Researcher: The binder covers a mostly helical surface of the bacterial regulatory protein MerR, where a hydrophobic patch lies among positively charged side chains.

The target sequence is: MQTYRTQELAVLTGVHPNTVRLYEKLQFITQANRKENGYRVFTELQVLQIRFARLALRSEVLHHGLRDQALCIIRLCAGLDFQGAMKAVDRYLSSIEEELVRARSAISDVQAILNSKHHERDFTLTRKQAATQIGVTLDTLRNWELNGLIHTKRKQNGYRIYDGDDLRRLCIIRTLRLAGYSLMSILRLLNQLDEDAEPALEMILNTPSCSEDIISVCDRLIVSLEAASDDAKSLRSLLPSMMQLSKPSTIPPDFG

The starting minibinder, 64 residues long, is: MLTEEERAEFRELFKKIFEEEDDNNDENAEEFIKDLKGIFGEEFDSEDFEFLKSLAKEYLKKKQ

In silico complex, binder last:
Amino acid sequence: MQTYRTQELAVLTGVHPNTVRLYEKLQFITQANRKENGYRVFTELQVLQIRFARLALRSEVLHHGLRDQALCIIRLCAGLDFQGAMKAVDRYLSSIEEELVRARSAISDVQAILNSKHHERDFTLTRKQAATQIGVTLDTLRNWELNGLIHTKRKQNGYRIYDGDDLRRLCIIRTLRLAGYSLMSILRLLNQLDEDAEPALEMILNTPSCSEDIISVCDRLIVSLEAASDDAKSLRSLLPSMMQLSKPSTIPPDFG
Amino acid sequence: MLTEEERAEFRELFKKIFEEEDDNNDENAEEFIKDLKGIFGEEFDSEDFEFLKSLAKEYLKKKQ
């Protein structure tokens, strides 16, 4: 059976040797056996476990419960609970699909808001009233203003006001935030919408190459979630191999 | 944002990792720091990540 020192394992997996030691302390890999001199001894199992953990944590959209699920899968695998790891991967795939459904539904909801007719309600709201109506805190609304997502208007008396168009924009922002889109993604979308006047739709129909770039900017969350789903399928496919490597050898482990 | 207790836990963890008498004394702090980003991702703000980076560099200097 091939064994590896810490440096050799690090080279094989493309990480720093202290990363290998960190992975062991974080329980991302099965604890190494030790030689009489105290040095770690790893096997092919830990090679696969490091690659497995790196794959599981590769997606940048792993936040909230998705990241916790990925860590659970990694630690079940490191503890040699491959049946538990398989079940955890299946649950993780389901969770990613639910996030995809929500992210796609949010885009449809935003389109519906954009297509709705503006009513002749000619009233304005203060910042507090707008926050209350949208269902967010004053601090959240201030954060959106500071990040450029919404521009405030003022009456002659200096008070900030929000009109009907502002409230629609706030609804769009809230809808996308609830679905998990980042503030930066929302800002890019809103900037794109501000640039696309009525004639832009006609030009898009007559200039096919331009519309593809615009659409791709808006879908980073969905692309990242789809990548996470593909990665999760790869994790699932690796578990049988790691299970086989975890089985005891029929040959005595130490011939000197 | 890391709490003071969590920062103390990271100090102890890095101490154990860097003080391990193992087959390796790689001094390339930048590769380890890059790997930290892969492990912890975007859960840490830039101030927390600067703490971890500074901590790793501190222990590498002590070994010289």

How do they meet?

Modeller: Every structure and outcome here is computed, and none is measured. The binder's first helix lies across target Leu22 and Lys25, an acidic loop faces target Arg5, Arg21 and Arg40, and the second helix covers target His16, Thr19 and Tyr23.

Researcher: What does Asp23Met do in the binder's loop?

Modeller: It is predicted to be tolerated, leaving the starting design as the running best. Aspartate forms a salt bridge with target Arg5, rests against Tyr39 and hydrogen-bonds to the Thr6 backbone. Methionine trades these for contact with target Gln7. The contacts don't explain why that costs so little.

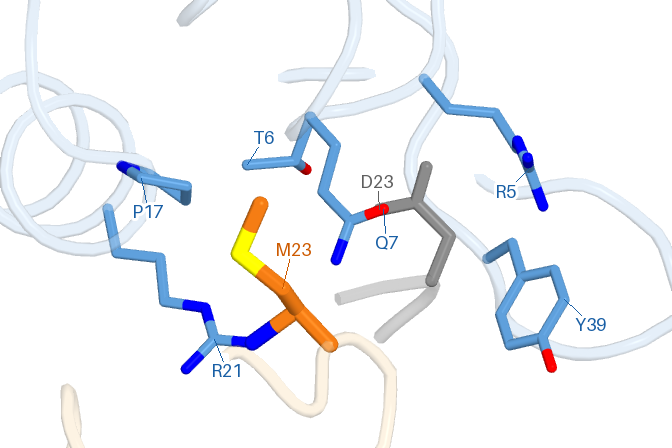
Asp23Met, with the old side chain gray, the new one orange and target residues, including Arg5, Thr6, Gln7 and Tyr39, blue. Only one of the repeated predictions is pictured each time, with dashes for its possible hydrogen bonds; some don't hold up in repeat predictions, and the text doesn't count them.

Researcher: And Glu43Leu, in the second helix?

Modeller: Predicted affinity is higher, and this mutant becomes the running best. Glutamate only grazes target Arg67, and leucine has no consistent target contact. The benefit may arise within the binder, since leucine suits a helix well.

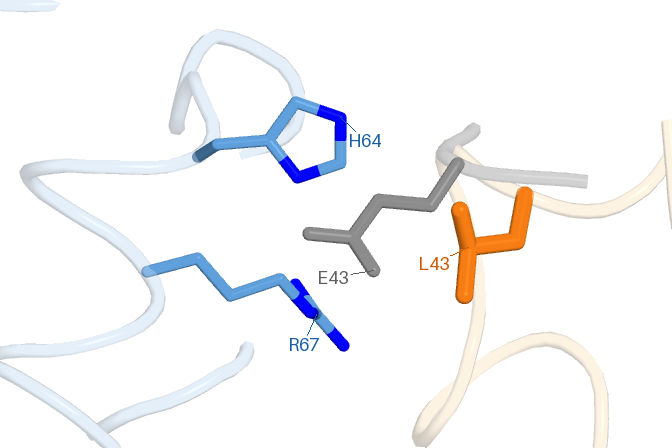
Glu43Leu, with target His64 and Arg67.

Researcher: How does Glu21Asp/Glu42Asp fare, in the loop and second helix?

Modeller: It scores below the running best and is dropped. Binder residue 21 loses its backbone hydrogen bond to target Arg34 and merely brushes Tyr39, while residue 42 stays at the fringe of target Arg67. Binder Glu20 also loses its salt bridge to target Lys25. Either shortening could be responsible.

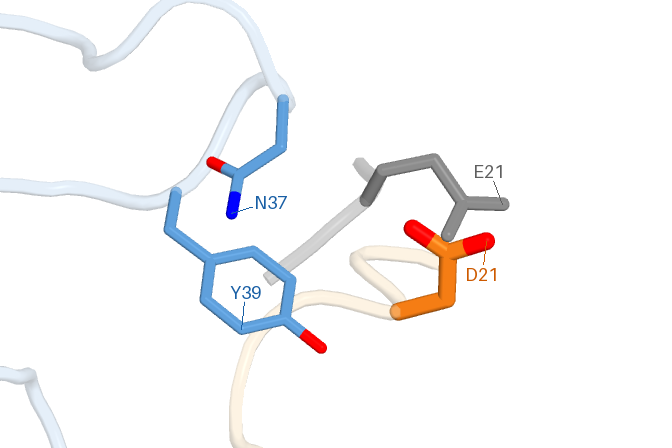
Glu21Asp, with target Asn37 and Tyr39.

Researcher: What about Gly38Met, in the second helix?

Modeller: It ranks lower, so glycine stays. Glycine hardly reaches target Leu57 and Arg67, whereas methionine lies against target Arg54 and Leu57 and bonds through its backbone to Arg67. However, the binder's loop loses hydrogen bonds to target Arg34 and Arg40, which may outweigh the local gain.

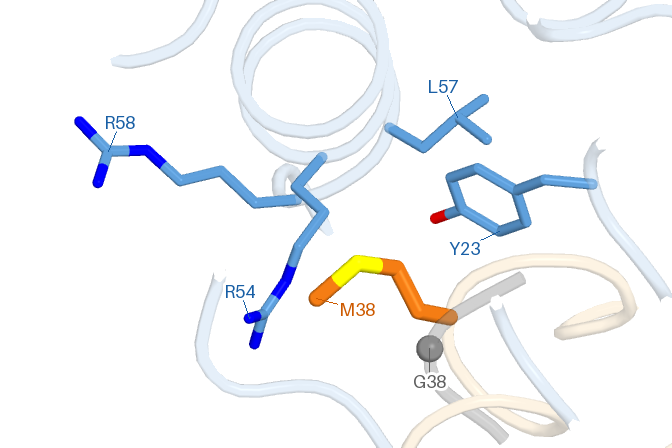
Gly38Met, with target Tyr23, Arg54, Leu57 and Arg58.

Researcher: And Leu43Gly?

Modeller: That is predicted to be damaging, and leucine is kept. Neither residue holds a consistent target contact here. Glycine's flexibility tends to destabilize helices, so helix stability could explain why leucine outranks both glycine and glutamate.

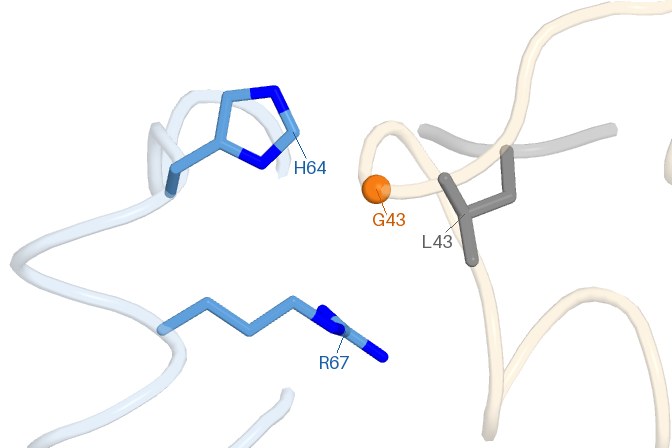
Leu43Gly, with target His64 and Arg67.

Researcher: What comes of Ile17Val/Glu20Asp, in the first helix?

Modeller: The pair is predicted to be advantageous and joins Glu43Leu in the running best. Valine keeps isoleucine's contacts with target Arg21 and Leu22 but exchanges Asn18 for Lys25. Aspartate preserves the salt bridges to target Lys25, Arg34 and Arg40, nestles against Lys25 and adds a backbone hydrogen bond to Arg40, despite approaching the like-charged target Glu24. Binder Glu21 gains a hydrogen bond to target Asn18. Shorter side chains may seat this region better, though neither mutation can be credited alone.

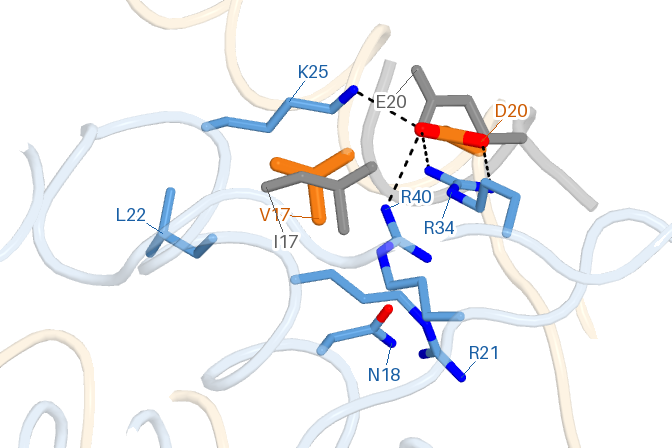
Ile17Val/Glu20Asp, with target Asn18, Arg21, Leu22, Lys25, Arg34 and Arg40.

Researcher: How about Asp35Glu/Glu42Asp, both in the second helix?

Modeller: Predicted affinity is much lower, so neither is kept. Binder Asp35 hydrogen-bonds to target Thr19 and the His16 backbone. Glutamate abandons those bonds for a hydrogen bond to target Tyr23 and a salt bridge to Arg54. Meanwhile, shortening binder Glu42 breaks the salt bridge it makes with target Arg67 in the running best.

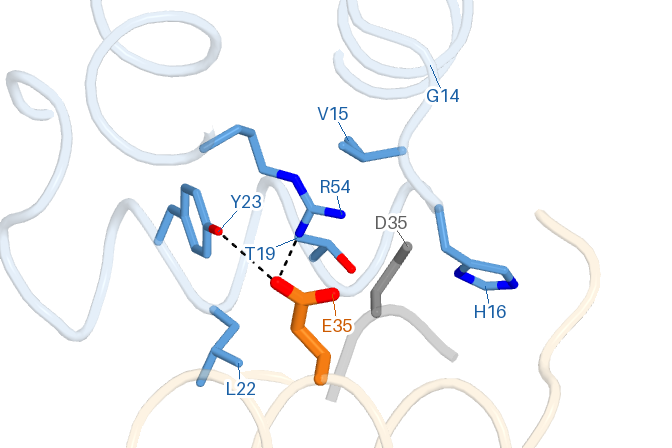
Asp35Glu, with target residues including His16, Thr19, Tyr23 and Arg54.

Researcher: And Asp35Glu alone?

Modeller: It also scores far below the running best, so this mutation suffices for a large loss. Glutamate still touches target Thr19, but loses the contact with Val15 and the hydrogen bonds to His16 and Thr19. The charge is unchanged, which suggests that the extra methylene carries the carboxylate past its partners.

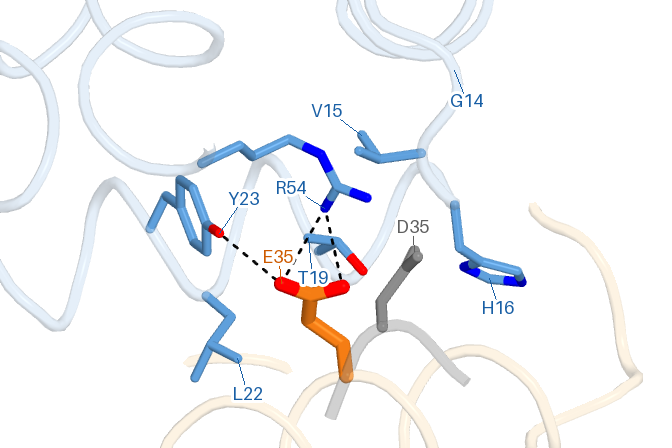
Asp35Glu, with target residues including Val15, His16 and Thr19.

Researcher: What happens with Asp20Pro/Glu42Asp?

Modeller: It is predicted to be severely damaging and is discarded. Binder Asp42 keeps the salt bridge to target Arg67, but Pro20 loses all of aspartate's contacts with target Lys25, Arg34 and Arg40. Proline lacks both the charge and the amide hydrogen used in helical bonding, making it the likelier cause.

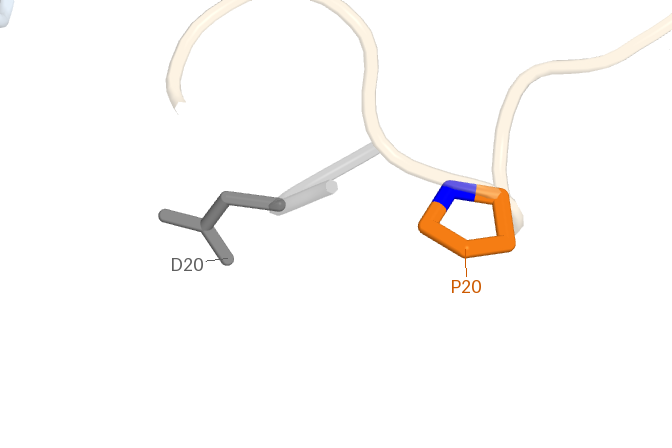
Asp20Pro, with the old binder laid onto the new pose and no target residue near enough to draw.

Researcher: And Leu13Arg, in the first helix?

Modeller: This mutant ranks far lower, so leucine stays. Leucine sits against target Leu22 and Leu26, while arginine only skims Leu26, and the binder's loop loses its salt bridge to target Arg5. A positive side chain probably fits poorly on a hydrophobic patch bordered by positive charges.

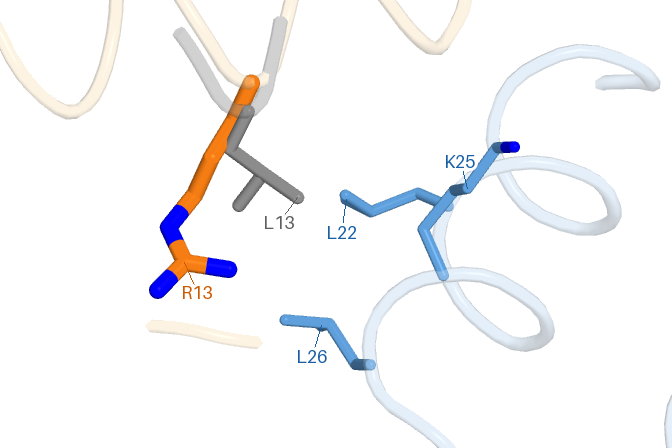
Leu13Arg, with target Leu22, Lys25 and Leu26.

Researcher: What does Glu31Gln do in the second helix?

Modeller: Predicted affinity is about the same, and the running best stands. Both side chains lean on target His16, so that contact apparently doesn't need a negative charge.

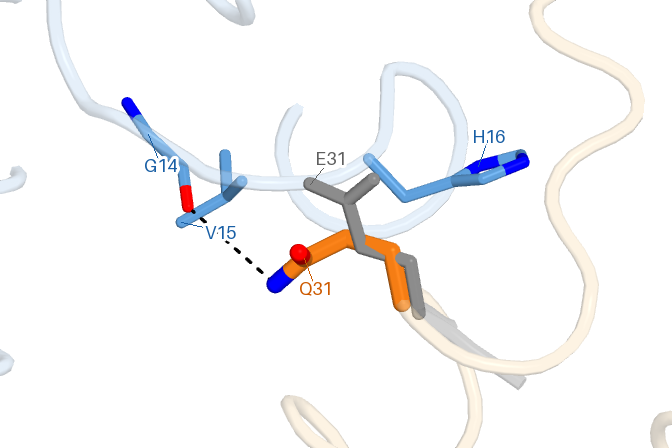
Glu31Gln, with target Gly14, Val15 and His16.

Researcher: How does Asp23Asn fare in the loop?

Modeller: It scores below the running best and is set aside. Asparagine gives up aspartate's contacts with target Arg5, Thr6, Gln7 and Tyr39, and hydrogen-bonds to target Asn18 and Arg21 instead. Binder Val17 and Asp20 also stop packing against target Lys25. Since methionine is tolerated here in the starting design, this rearrangement may matter more than the lost charge.

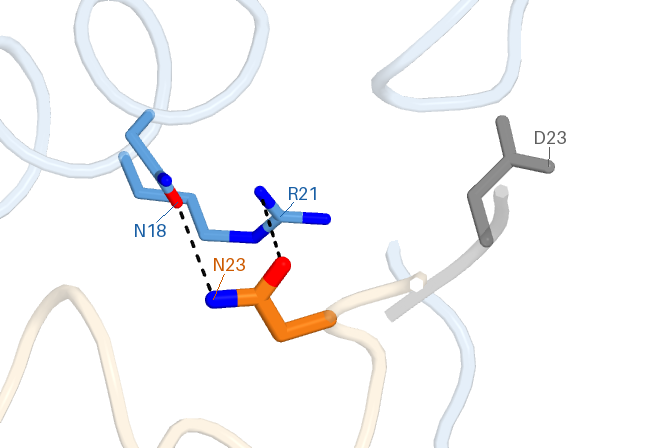
Asp23Asn, with target Asn18 and Arg21 and the old binder laid onto the new pose.

Researcher: What about Gly38Met, now alongside Val17 and Asp20?

Modeller: Here it is predicted to be tolerated, though it isn't adopted. Glycine's faint contact with target Leu57 gives way to packing against Arg54 and a backbone hydrogen bond to Arg67. This time the binder's loop loses nothing, which may be why the earlier penalty disappears.

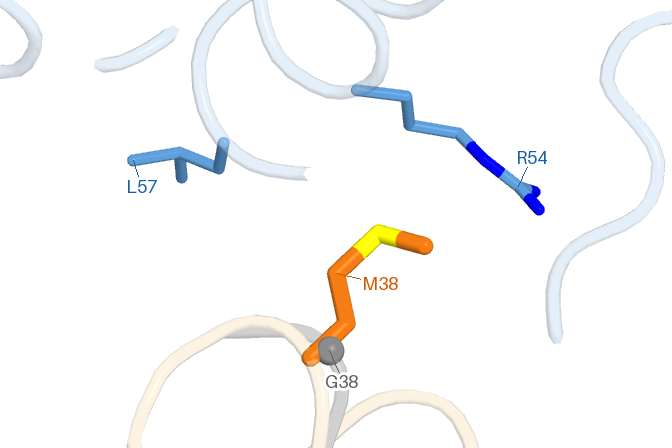
Gly38Met, with target Arg54 and Leu57.

Researcher: And Glu42Asp by itself?

Modeller: It ranks about level with the running best, which keeps glutamate. Either acid forms the salt bridge to target Arg67. That points to proline as the problem in Asp20Pro/Glu42Asp. It also casts suspicion on Glu21Asp, less firmly because that pair has a different background.

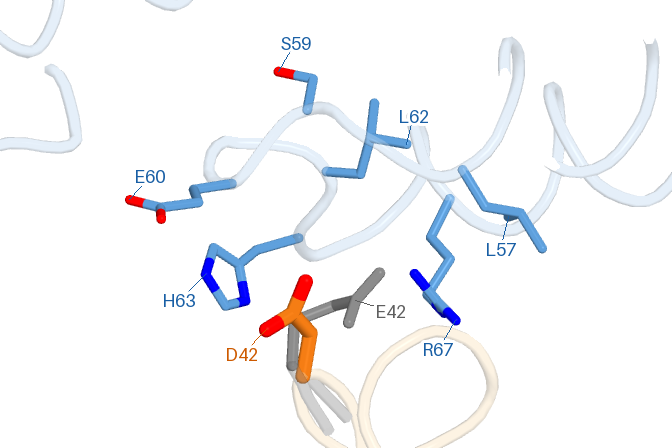
Glu42Asp, with target residues including Leu57, Glu60 and Arg67.

Researcher: What comes of Asp20Pro/Asp35Glu?

Modeller: Predicted affinity is far lower, and the pair is dropped. Proline again forfeits the salt bridges to target Lys25, Arg34 and Arg40. Glutamate swaps the hydrogen bonds to target His16 and Thr19 for links to Tyr23 and Arg54. Binder Glu19 picks up a salt bridge to target Arg40, evidently without making up the loss.

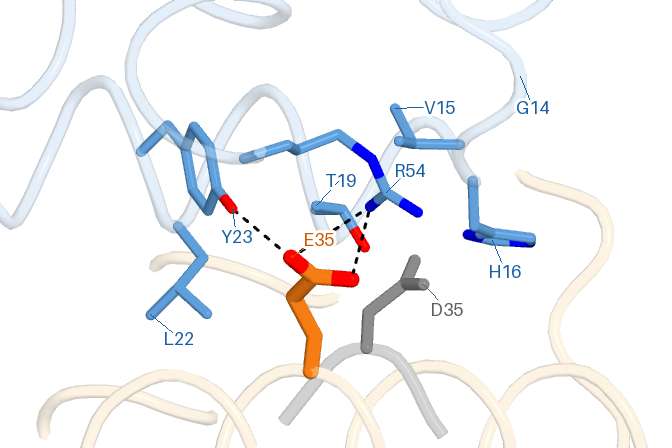
Asp35Glu, with target residues including His16, Thr19, Tyr23 and Arg54.

Researcher: How about Gly38Tyr?

Modeller: It scores about the same, so glycine remains. Where glycine scarcely meets target Leu57, tyrosine rests on Leu57 and Arg54 and hydrogen-bonds to the latter's backbone. There seems to be room for bulk here, but filling it brings no predicted gain.

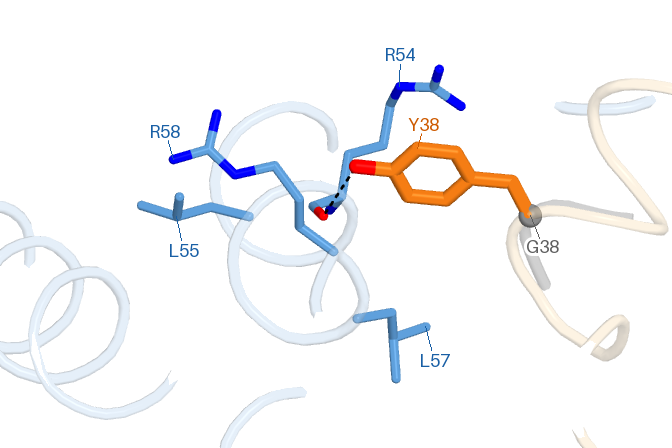
Gly38Tyr, with target Arg54, Leu55, Leu57 and Arg58.

Researcher: And Asp26Gly, in the loop?

Modeller: It is predicted to be tolerated, without displacing the running best. Aspartate lies against target His16 and Pro17 and bonds through its backbone to His16, whereas glycine makes no lasting contact. Binder Asn24 gains contact with target Gln7, which may compensate, or the lost contacts may simply contribute little.

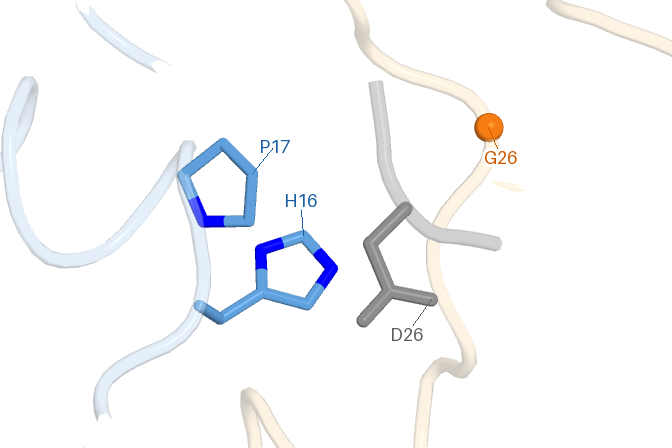
Asp26Gly, with target His16 and Pro17.

Researcher: Which design is best overall?

Modeller: The Ile17Val/Glu20Asp/Glu43Leu mutant, which ranks far above the start and has a confidently predicted interface.

Its sequence is: MLTEEERAEFRELFKKVFEDEDDNNDENAEEFIKDLKGIFGELFDSEDFEFLKSLAKEYLKKKQ

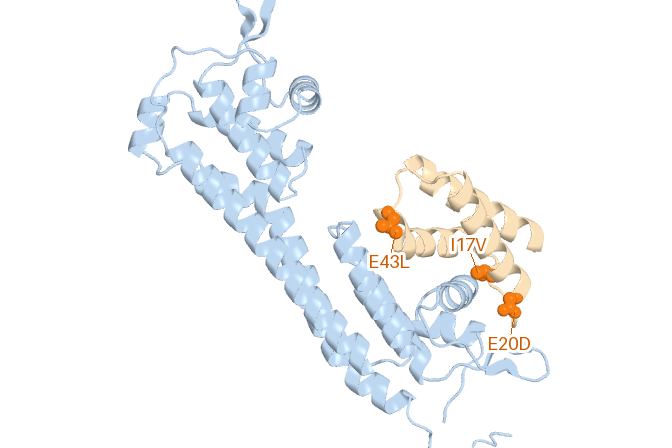
The whole final complex, with the target pale blue, the binder pale orange and the Ile17Val/Glu20Asp/Glu43Leu side chains as orange spheres.

Researcher: So what does this target want from a binder?

Modeller: The predictions favor a hydrophobic contact combined with precisely placed acids. Binder Leu13 covers target Leu22 and Leu26. Binder Asp20 engages target Lys25, Arg34 and Arg40, and is favored together with a compact valine at binder position 17. Binder Asp35 appears to have just the reach for target Thr19 and the His16 backbone. Leucine is preferred at binder position 43, perhaps for helix stability, though it also touches target Arg67 in the final complex.

They also favor keeping the acidic loop, binder Glu21, Asp22 and Asp23, against target Arg5, Arg21 and Arg40, although methionine is tolerated at 23. Binder positions 26, 31, 38 and 42 allow some variation in the final background, with no predicted benefit. The substitutions to avoid most are arginine at 13, proline at 20 and glutamate at 35, followed by asparagine at 23, glycine at 43 and possibly aspartate at 21.